User: The target is the phage tail assembly protein from an Anaerolineales bacterium, possibly just one domain of it.

Target sequence: MHQEYEFQLPCGFYDELGQLHQFGRMRLATALDEMESLTNAQQQGNLNLLPALLLSRVITQLGPFAGVDGYMLQQLYAADVAYLSDLYLRLNSPENLQLQTTCPQCQVSYQVEVISR

Starting antibody Fv: VH: DVQLQESGPSLVKPSQTLSLTCSVTGDSIFFDVYSWIRKFPGNRLEYMGYVFNSGNTFYNPSLKSRISITRDTSKNQYYLDLNSVTTEDTATYYCANVIEMYWGQGTLVTVSA VL: DIVLTQSPATLSVTPGNSVSLSCRASQSISSNLHWYQQKSHESPRLLIKYASTRESGIPSRFRGRGRGTRFRLSINSVETEDFGMYFCQQNYGTTYTFGGGTKLEIK

In silico complex, binder last:
């Protein structure tokens, strides 16, 4: 079962037609995503790449694109990268998942997202 | 500035579980990866494993059946459990940040009857 | 596992002289070799990361170089505070490993 979560970037980006895009989707990270991203950053000799490598694996949609790479993430405003990083931590933390499952409003919103996927 | 502090018992009996806590204070990076490292008598260092903020872990294969590394992000704490210890597990235990490569001050754990 | 072999095991030096410590990897690790200092009753201190990059606050008398399988740490004009243990560490493989250490002691 594959869970995806919709998000809206604070700033967003413009495409070549001048249209603003702020909408995207993110899935949960797997253990493999995290291990391979860490190994990749280590072998590039720059562990500061780890956030971008992780985000590029888990963002399944960003505006019109069906995924992102590190180059696309480097083009985003710093506020958008910070937003995506915070979202990643919230979604992939057991305490945040626990909060989502017990909130009546979150349960209604979460069930609608699961049904529509 | 980020600081790491190990805590737990300094003496553990053989066959018991060694349990340690690493408390992290100060600002840290977005994607924290924390590790446990031990130094044996005779100055040999061993990397025991590491844990991602998500709770995913990697363990040194030599310890795989005995080790558990966990964390509580709300308390900013990281934990080591090492089962079925023997006198050969006597060492100074450190927690360390994998990404920024800094270490706690370490805690000596002696395993003896 | 990637084995790191440090030599010599012990280095005796008079303060003011220069020394060179060796670390050899059992396979190529690119530049993924880091140097730590550990003095008695202290935690390890990162000196050099990624073979040659000095950590902030480390004196310029510490220099690292190497790539692949052979790495060296040089200390120009050893000072009395430099005596202690020196370890190399690799993070190229999934299982991180350390060298056996070199003890730097007063001659």

Expert: Every structure and binding effect described here is a computational prediction rather than a measurement.

User: Numbering each chain sequentially, with H: for heavy, L: for light and no prefix for the target, the first step is H:p.Asn56Ile/L:p.Tyr92Phe. What happens?

Expert: Predicted binding is much weaker. H:Asn56 lies against Ala31 and hydrogen-bonds to Glu34, while L:Tyr92 touches Gln43. Isoleucine's side chain cannot make that bond, but the variant has no reliable placement, and either substitution could be responsible. The start remains the working design.

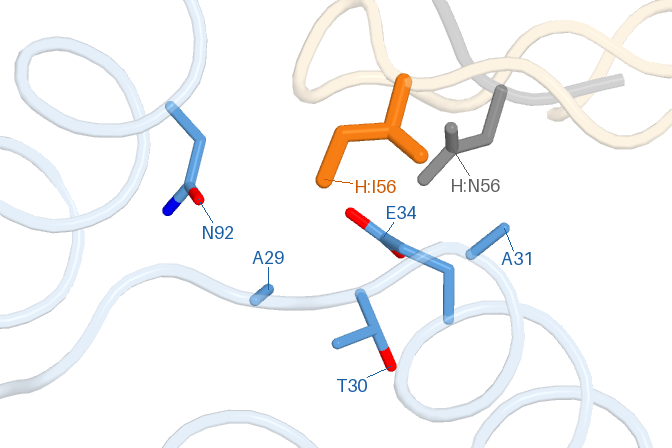
H:p.Asn56Ile near Ala31 and Glu34, with the old side chain gray, the new one orange and target residues blue. The close-ups each come from a single predicted structure, whose polar contacts are dashed; only those that persist from model to model count as bonds in the text.

User: What about H:p.Asn56Ile/H:p.Phe58Leu?

Expert: This pair gives weaker predicted binding and is dropped. Besides removing the amide that bonds to Glu34, it shrinks the side chain resting on Met35. The modelled complex is too uncertain to show what replaces those contacts.

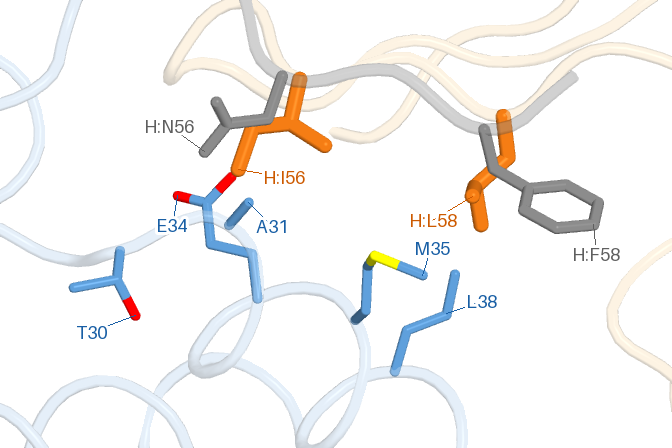
H:p.Asn56Ile/H:p.Phe58Leu with Ala31, Glu34 and Met35.

User: And H:p.Asn56Tyr/L:p.Asn32Met?

Expert: Predicted binding becomes much weaker, so neither is kept. Both asparagines make hydrogen bonds, H:Asn56 to Glu34 and L:Asn32 to the backbone of Gln42. Their larger replacements yield no trustworthy structure. Short polar side chains may suit these sites, though neither position is changed alone.

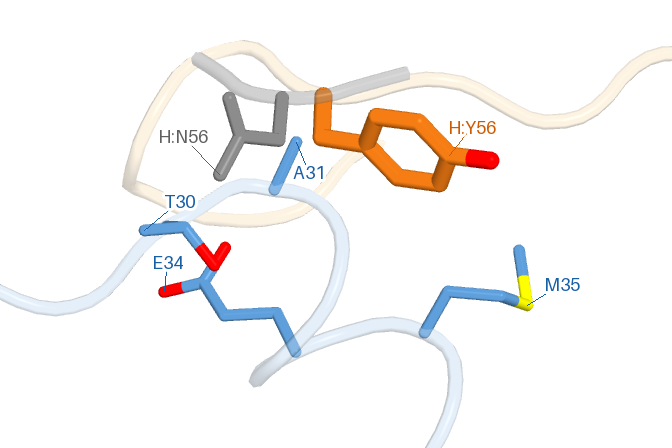
H:p.Asn56Tyr beside Ala31, Glu34 and Met35.

User: How does L:p.Tyr96Trp fare?

Expert: Predicted binding is about the same. The tyrosine touches Gln42 and hydrogen-bonds to it, whereas tryptophan gives up the bond, keeps the touch and reaches Leu38. Extra nonpolar contact plausibly offsets the polar loss. The working design retains tyrosine.

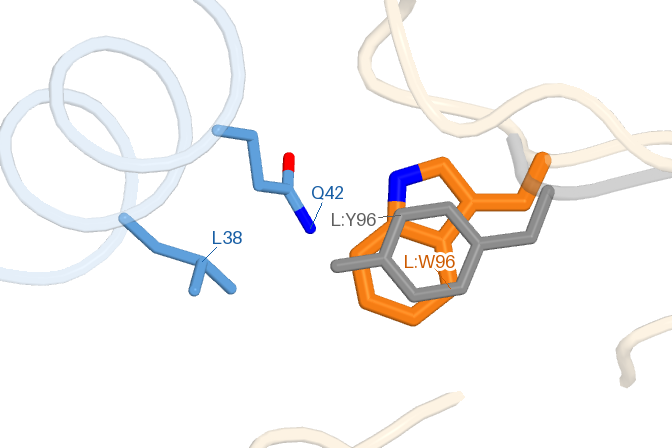
L:p.Tyr96Trp with Leu38 and Gln42.

User: What does H:p.Tyr50Gly/H:p.Phe58Gly do?

Expert: It leaves predicted binding much weaker and is discarded. H:Tyr50 covers Met35 and Leu38, and H:Phe58 also meets Met35. With glycines, the antibody cannot be placed with confidence, probably because this hydrophobic helix face loses its aromatic cover and the loop gains flexibility.

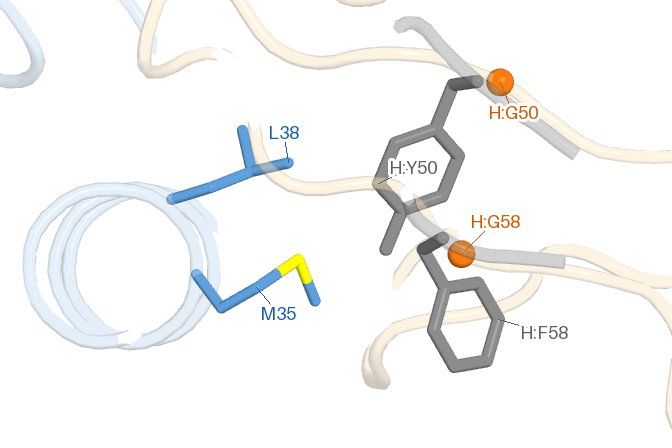
H:p.Tyr50Gly/H:p.Phe58Gly laid onto the earlier design's pose, near Met35 and Leu38.

User: What comes of H:p.Phe31Leu/H:p.Asn53Ala?

Expert: Predicted binding is stronger, and this becomes the working design. H:Leu31 keeps the phenylalanine's contacts with Pro51, Leu54 and Tyr88 and adds Ser85. H:Ala53 only grazes Leu89, which the asparagine rested against, and elsewhere H:Ile99 gains Leu50. Smaller nonpolar side chains may let the loops settle better against the helices, though the credit belongs to the pair.

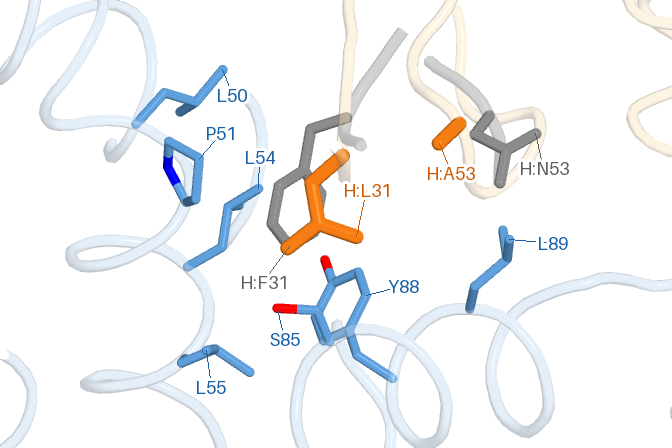
H:p.Phe31Leu/H:p.Asn53Ala among Pro51, Leu54, Ser85, Tyr88 and Leu89.

User: Next is L:p.Asn91Met. What is the result?

Expert: Much stronger binding is predicted, so the methionine is carried forward. The asparagine leans on Gln42, while L:Met91 hydrogen-bonds to it through its own backbone. L:Asn32 gains a bond to Gln42, H:Val98 reaches Leu47 and H:Ile99 reaches Pro51. H:Phe58 lets go of Met35, and H:Arg71 loses its bond to Ser93. Since the new bond at L:Met91 does not use the side chain, the benefit may come indirectly, from how the neighboring loops sit.

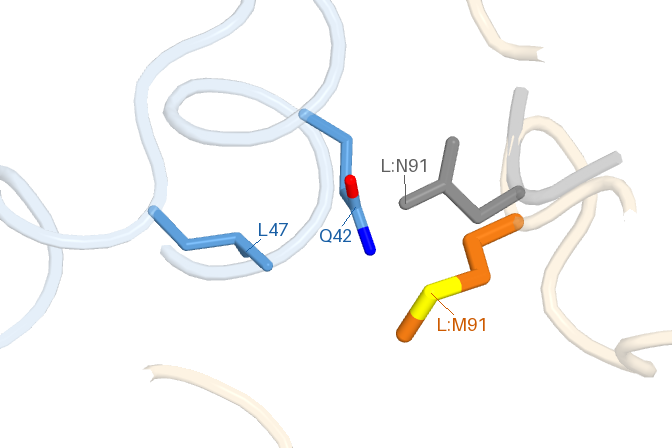
L:p.Asn91Met with Gln42 and Leu47.

User: And H:p.Phe30Ile/H:p.Ser54Ala?

Expert: Together they make predicted binding stronger and join the working design. H:Phe30 has been touching Ala82 and Ser85, whereas isoleucine meets Ser85, Asp86 and Leu89. H:Ser54 bonds to Glu34 and touches Asn92. Alanine bonds to Glu34 through its own backbone and nestles against Glu34, Tyr88 and Asn92, so the hydroxyl appears dispensable. H:Leu31 also gains Leu55, H:Ala53 gains Tyr88 and H:Phe58 recovers Met35, suggesting a closer overall fit.

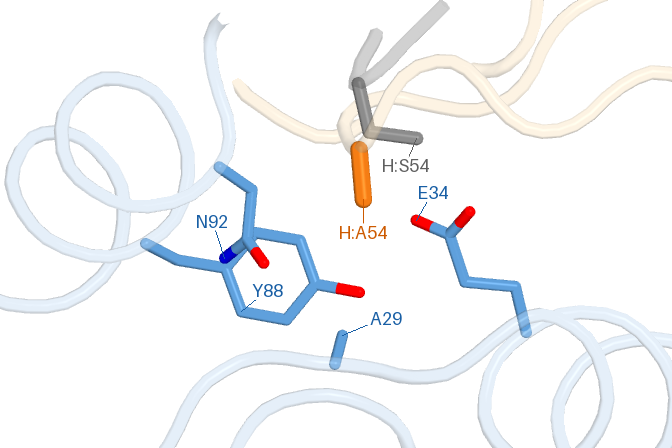
H:p.Ser54Ala beside Glu34, Tyr88 and Asn92.

User: What is the effect of H:p.Ala53Phe?

Expert: Predicted binding is much weaker, and alanine stays. The ring keeps alanine's contact with Tyr88 and extends to Leu50 and Leu54. However, H:Leu31 loses Leu54, and H:Ala54 no longer rests against Glu34 or Tyr88. The bulky residue seems to win its contacts at its neighbors' expense.

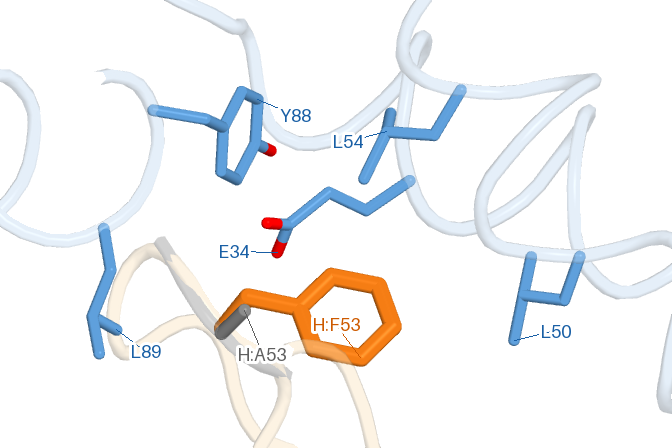
H:p.Ala53Phe with Glu34, Leu50, Leu54 and Tyr88.

User: How about H:p.Ile30Phe/H:p.Ala53Tyr?

Expert: Here predicted binding is much weaker, leaving the working design as it is. H:Phe30 keeps Ser85 and Leu89 but trades Asp86 for Pro51. H:Tyr53 leaves Tyr88 for Leu89 and Asn92, bonding to the Leu89 backbone. Meanwhile H:Leu31 loses Leu55 and Ser85, and H:Ala54 stops resting on Glu34. Crowding is again plausible, though either ring could contribute.

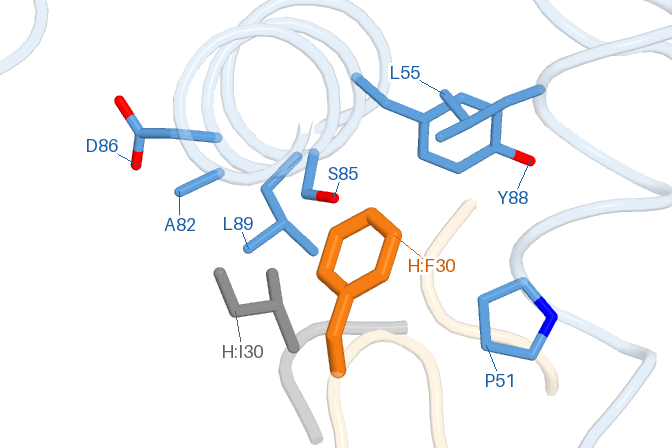
H:p.Ile30Phe near Pro51, Ser85, Asp86 and Leu89.

User: What happens with L:p.Tyr50Pro?

Expert: Predicted binding hardly changes, and the substitution is not adopted. The tyrosine lies against Gly45 and Leu47 and bonds to the Leu47 backbone, while proline merely brushes Gly45. The contacts do not explain why so much can go at so little cost.

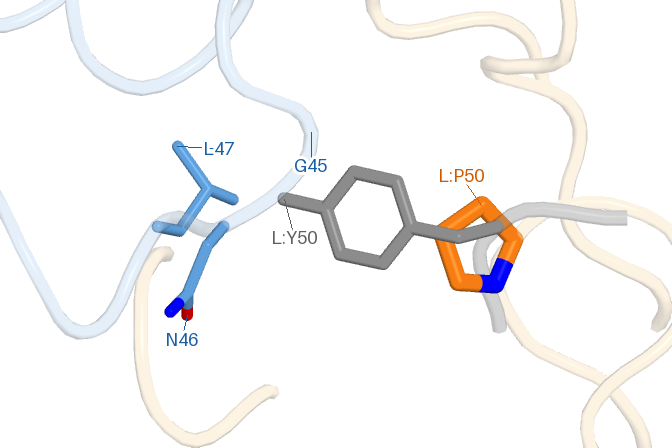
L:p.Tyr50Pro beside Gly45, Asn46 and Leu47.

User: And H:p.Phe52Val?

Expert: The prediction is much weaker binding, so phenylalanine stays. Its ring spans Glu34, Met35 and Leu38, whereas valine makes no consistent contact with the target. H:Arg71 also loses a bond to the Asn92 backbone. Valine is hydrophobic too, but it appears too small to cover this surface.

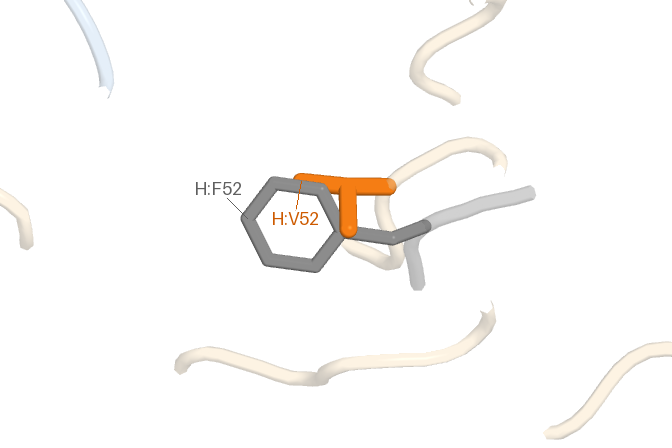
H:p.Phe52Val with the old binder laid onto the new pose and no target residue close enough to draw.

User: What about H:p.Phe52Val/H:p.Gly55Leu?

Expert: Predicted binding is much weaker than for the working design, and both are set aside. This time valine reaches Glu34 and Leu38 but misses Met35. Where glycine only skims Glu34, H:Leu55 touches Ala29, Thr30 and Glu34, and its backbone and that of H:Asn56 bond to Glu34. Yet H:Tyr50 loses Leu38, H:Ala53 loses Tyr88 and H:Ala54 no longer sits against Glu34. The additions apparently cannot make up for the missing ring and disturbed neighbors.

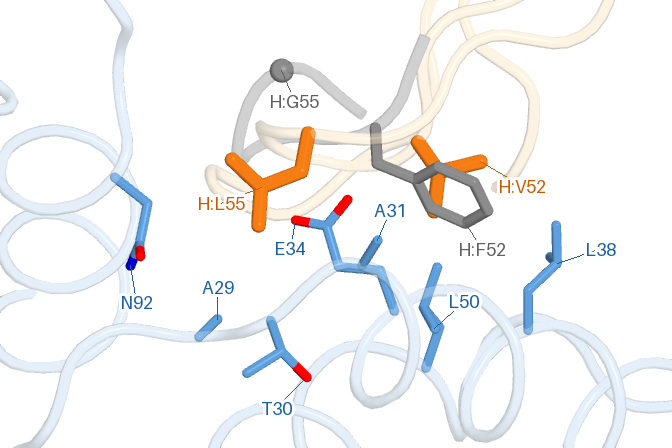
H:p.Phe52Val/H:p.Gly55Leu with Ala29, Thr30, Glu34 and Leu38.

User: How does H:p.Ala53Phe/H:p.Ala54Ser turn out?

Expert: It makes predicted binding much weaker and is not kept. The antibody shifts on the target, and H:Phe53 gives up Tyr88 for glancing contact with Leu89 and Ser93. H:Ser54 bonds to Glu34 but lacks alanine's snug fit against Glu34, Tyr88 and Asn92. H:Ile30 loses Ser85, and H:Leu31 loses Leu55 and Ser85. This phenylalanine is costly on its own, so serine's share is unclear.

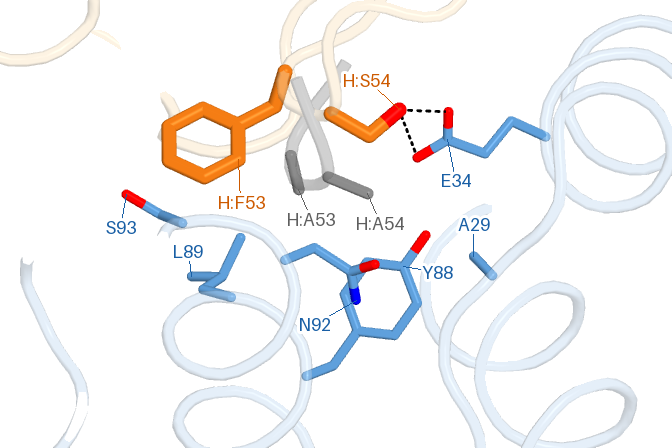
H:p.Ala53Phe/H:p.Ala54Ser near Glu34, Tyr88, Leu89, Asn92 and Ser93.

User: What follows from H:p.Tyr50Arg/L:p.Met91Phe?

Expert: Much weaker predicted binding follows, and the working design stands. Arginine puts a charge where tyrosine covers the nonpolar Met35 and Leu38. Phenylalanine puts a rigid ring on the residue whose backbone bonds to Gln42. Either could be disruptive, and no dependable structure emerges to tell them apart.

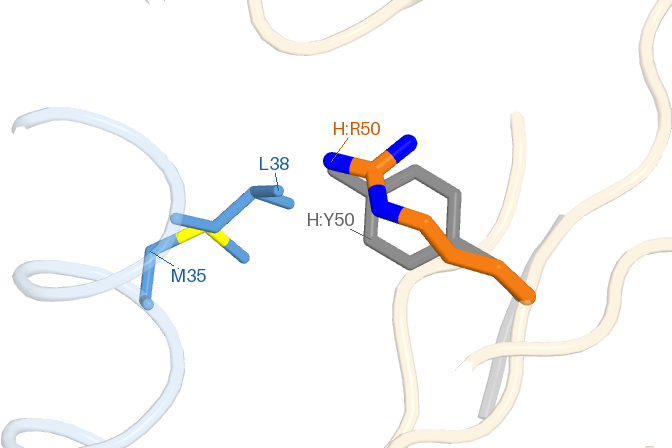
H:p.Tyr50Arg laid onto the earlier design's pose, beside Met35 and Leu38.

User: And H:p.Phe52Glu/H:p.Ala53Ser?

Expert: Binding is predicted to be much weaker, so neither goes forward. The new placement is uncertain, but glutamate would replace the ring over Met35 and Leu38 with a negative charge close to Glu34. Serine adds polarity where alanine meets Tyr88, though its own effect is not isolated.

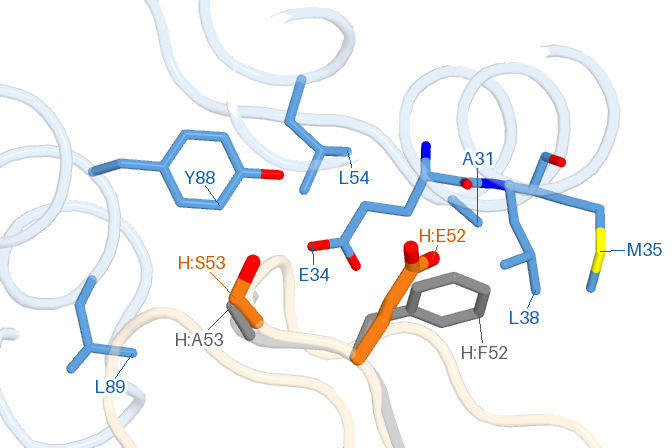
H:p.Phe52Glu/H:p.Ala53Ser laid onto the earlier design's pose, with Glu34, Met35, Leu38 and Tyr88.

User: What does H:p.Val33Met do?

Expert: It leaves predicted binding essentially unchanged, and valine is retained. Valine only just reaches Leu50, while the longer methionine contacts both Leu38 and Leu50. H:Phe58 loses Met35, however, which may cancel the gain.

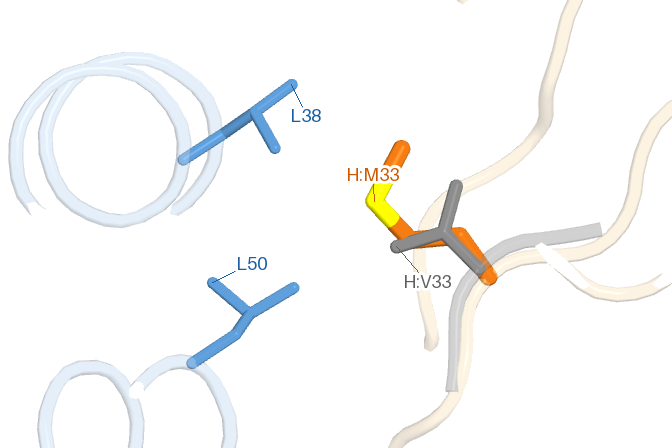
H:p.Val33Met with Leu38 and Leu50.

User: How does H:p.Phe52Arg compare?

Expert: Predicted binding is much weaker, and the working design keeps phenylalanine. Arginine could in principle pair with Glu34, but the variant finds no convincing position on the target. Along with the valine and glutamate variants, this suggests that covering Glu34, Met35 and Leu38 takes a broad nonpolar side chain.

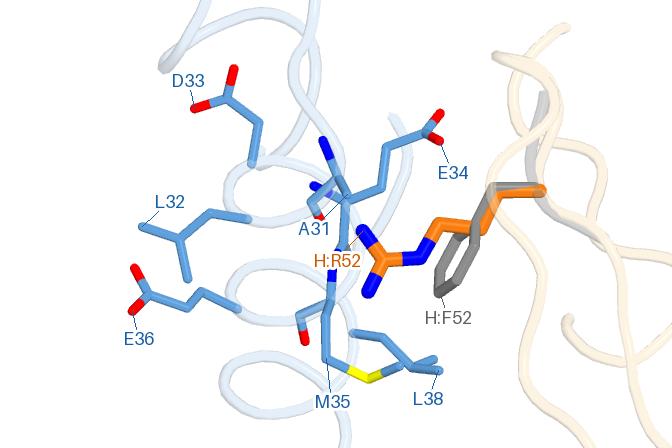
H:p.Phe52Arg laid onto the earlier design's pose, near Glu34, Met35 and Leu38.

User: Which design is best overall?

Expert: The best carries H:p.Phe30Ile/H:p.Phe31Leu/H:p.Asn53Ala/H:p.Ser54Ala/L:p.Asn91Met. Its predicted binding is much stronger than the start's, and its interface is modelled with confidence.

Final sequence: VH: DVQLQESGPSLVKPSQTLSLTCSVTGDSIILDVYSWIRKFPGNRLEYMGYVFAAGNTFYNPSLKSRISITRDTSKNQYYLDLNSVTTEDTATYYCANVIEMYWGQGTLVTVSA VL: DIVLTQSPATLSVTPGNSVSLSCRASQSISSNLHWYQQKSHESPRLLIKYASTRESGIPSRFRGRGRGTRFRLSINSVETEDFGMYFCQQMYGTTYTFGGGTKLEIK

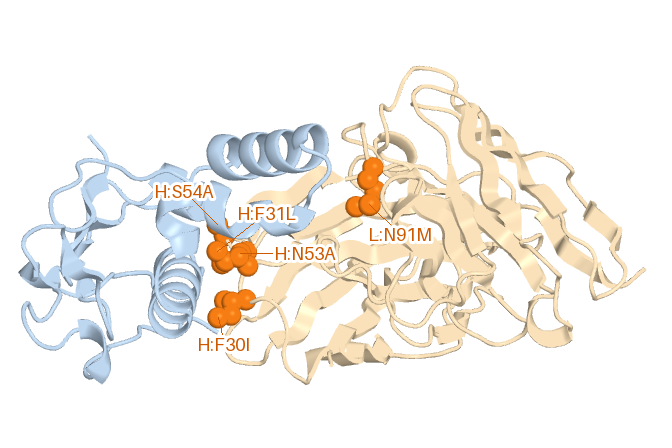
The whole final complex, with the target pale blue, the binder pale orange and side chains that differ from the start as orange spheres.

User: What does this target want from a binder?

Expert: The predictions favor aromatic cover for the helix bearing Glu34, Met35 and Leu38. H:Phe52 has the clearest support, with H:Tyr50 and H:Phe58 changed only in combinations. Against Pro51, Leu54, Leu55, Ser85, Tyr88 and Leu89, they favor branched aliphatic residues, H:Ile30 and H:Leu31, together with small ones, H:Ala53 and H:Ala54, near Tyr88. H:Val98 and H:Ile99, never varied, provide nonpolar contact around Leu47 and Pro51.

Glu34 and Gln42 are the main polar anchors in the models. Glu34 bonds to H:Asn56 and the H:Ala54 backbone, while Gln42 engages L:Asn32, L:Tyr96 and the backbone of L:Met91. That methionine is the only substitution to strengthen predicted binding by itself.

The predictions argue against shrinking or charging H:Phe52, putting a ring in place of H:Ala53 and, less certainly, replacing H:Asn56 or stripping away H:Tyr50 and H:Phe58. H:Val33, L:Tyr50 and L:Tyr96 tolerate the replacements tried. Above all, they favor side chains that fit without costing their neighbors contact with the target.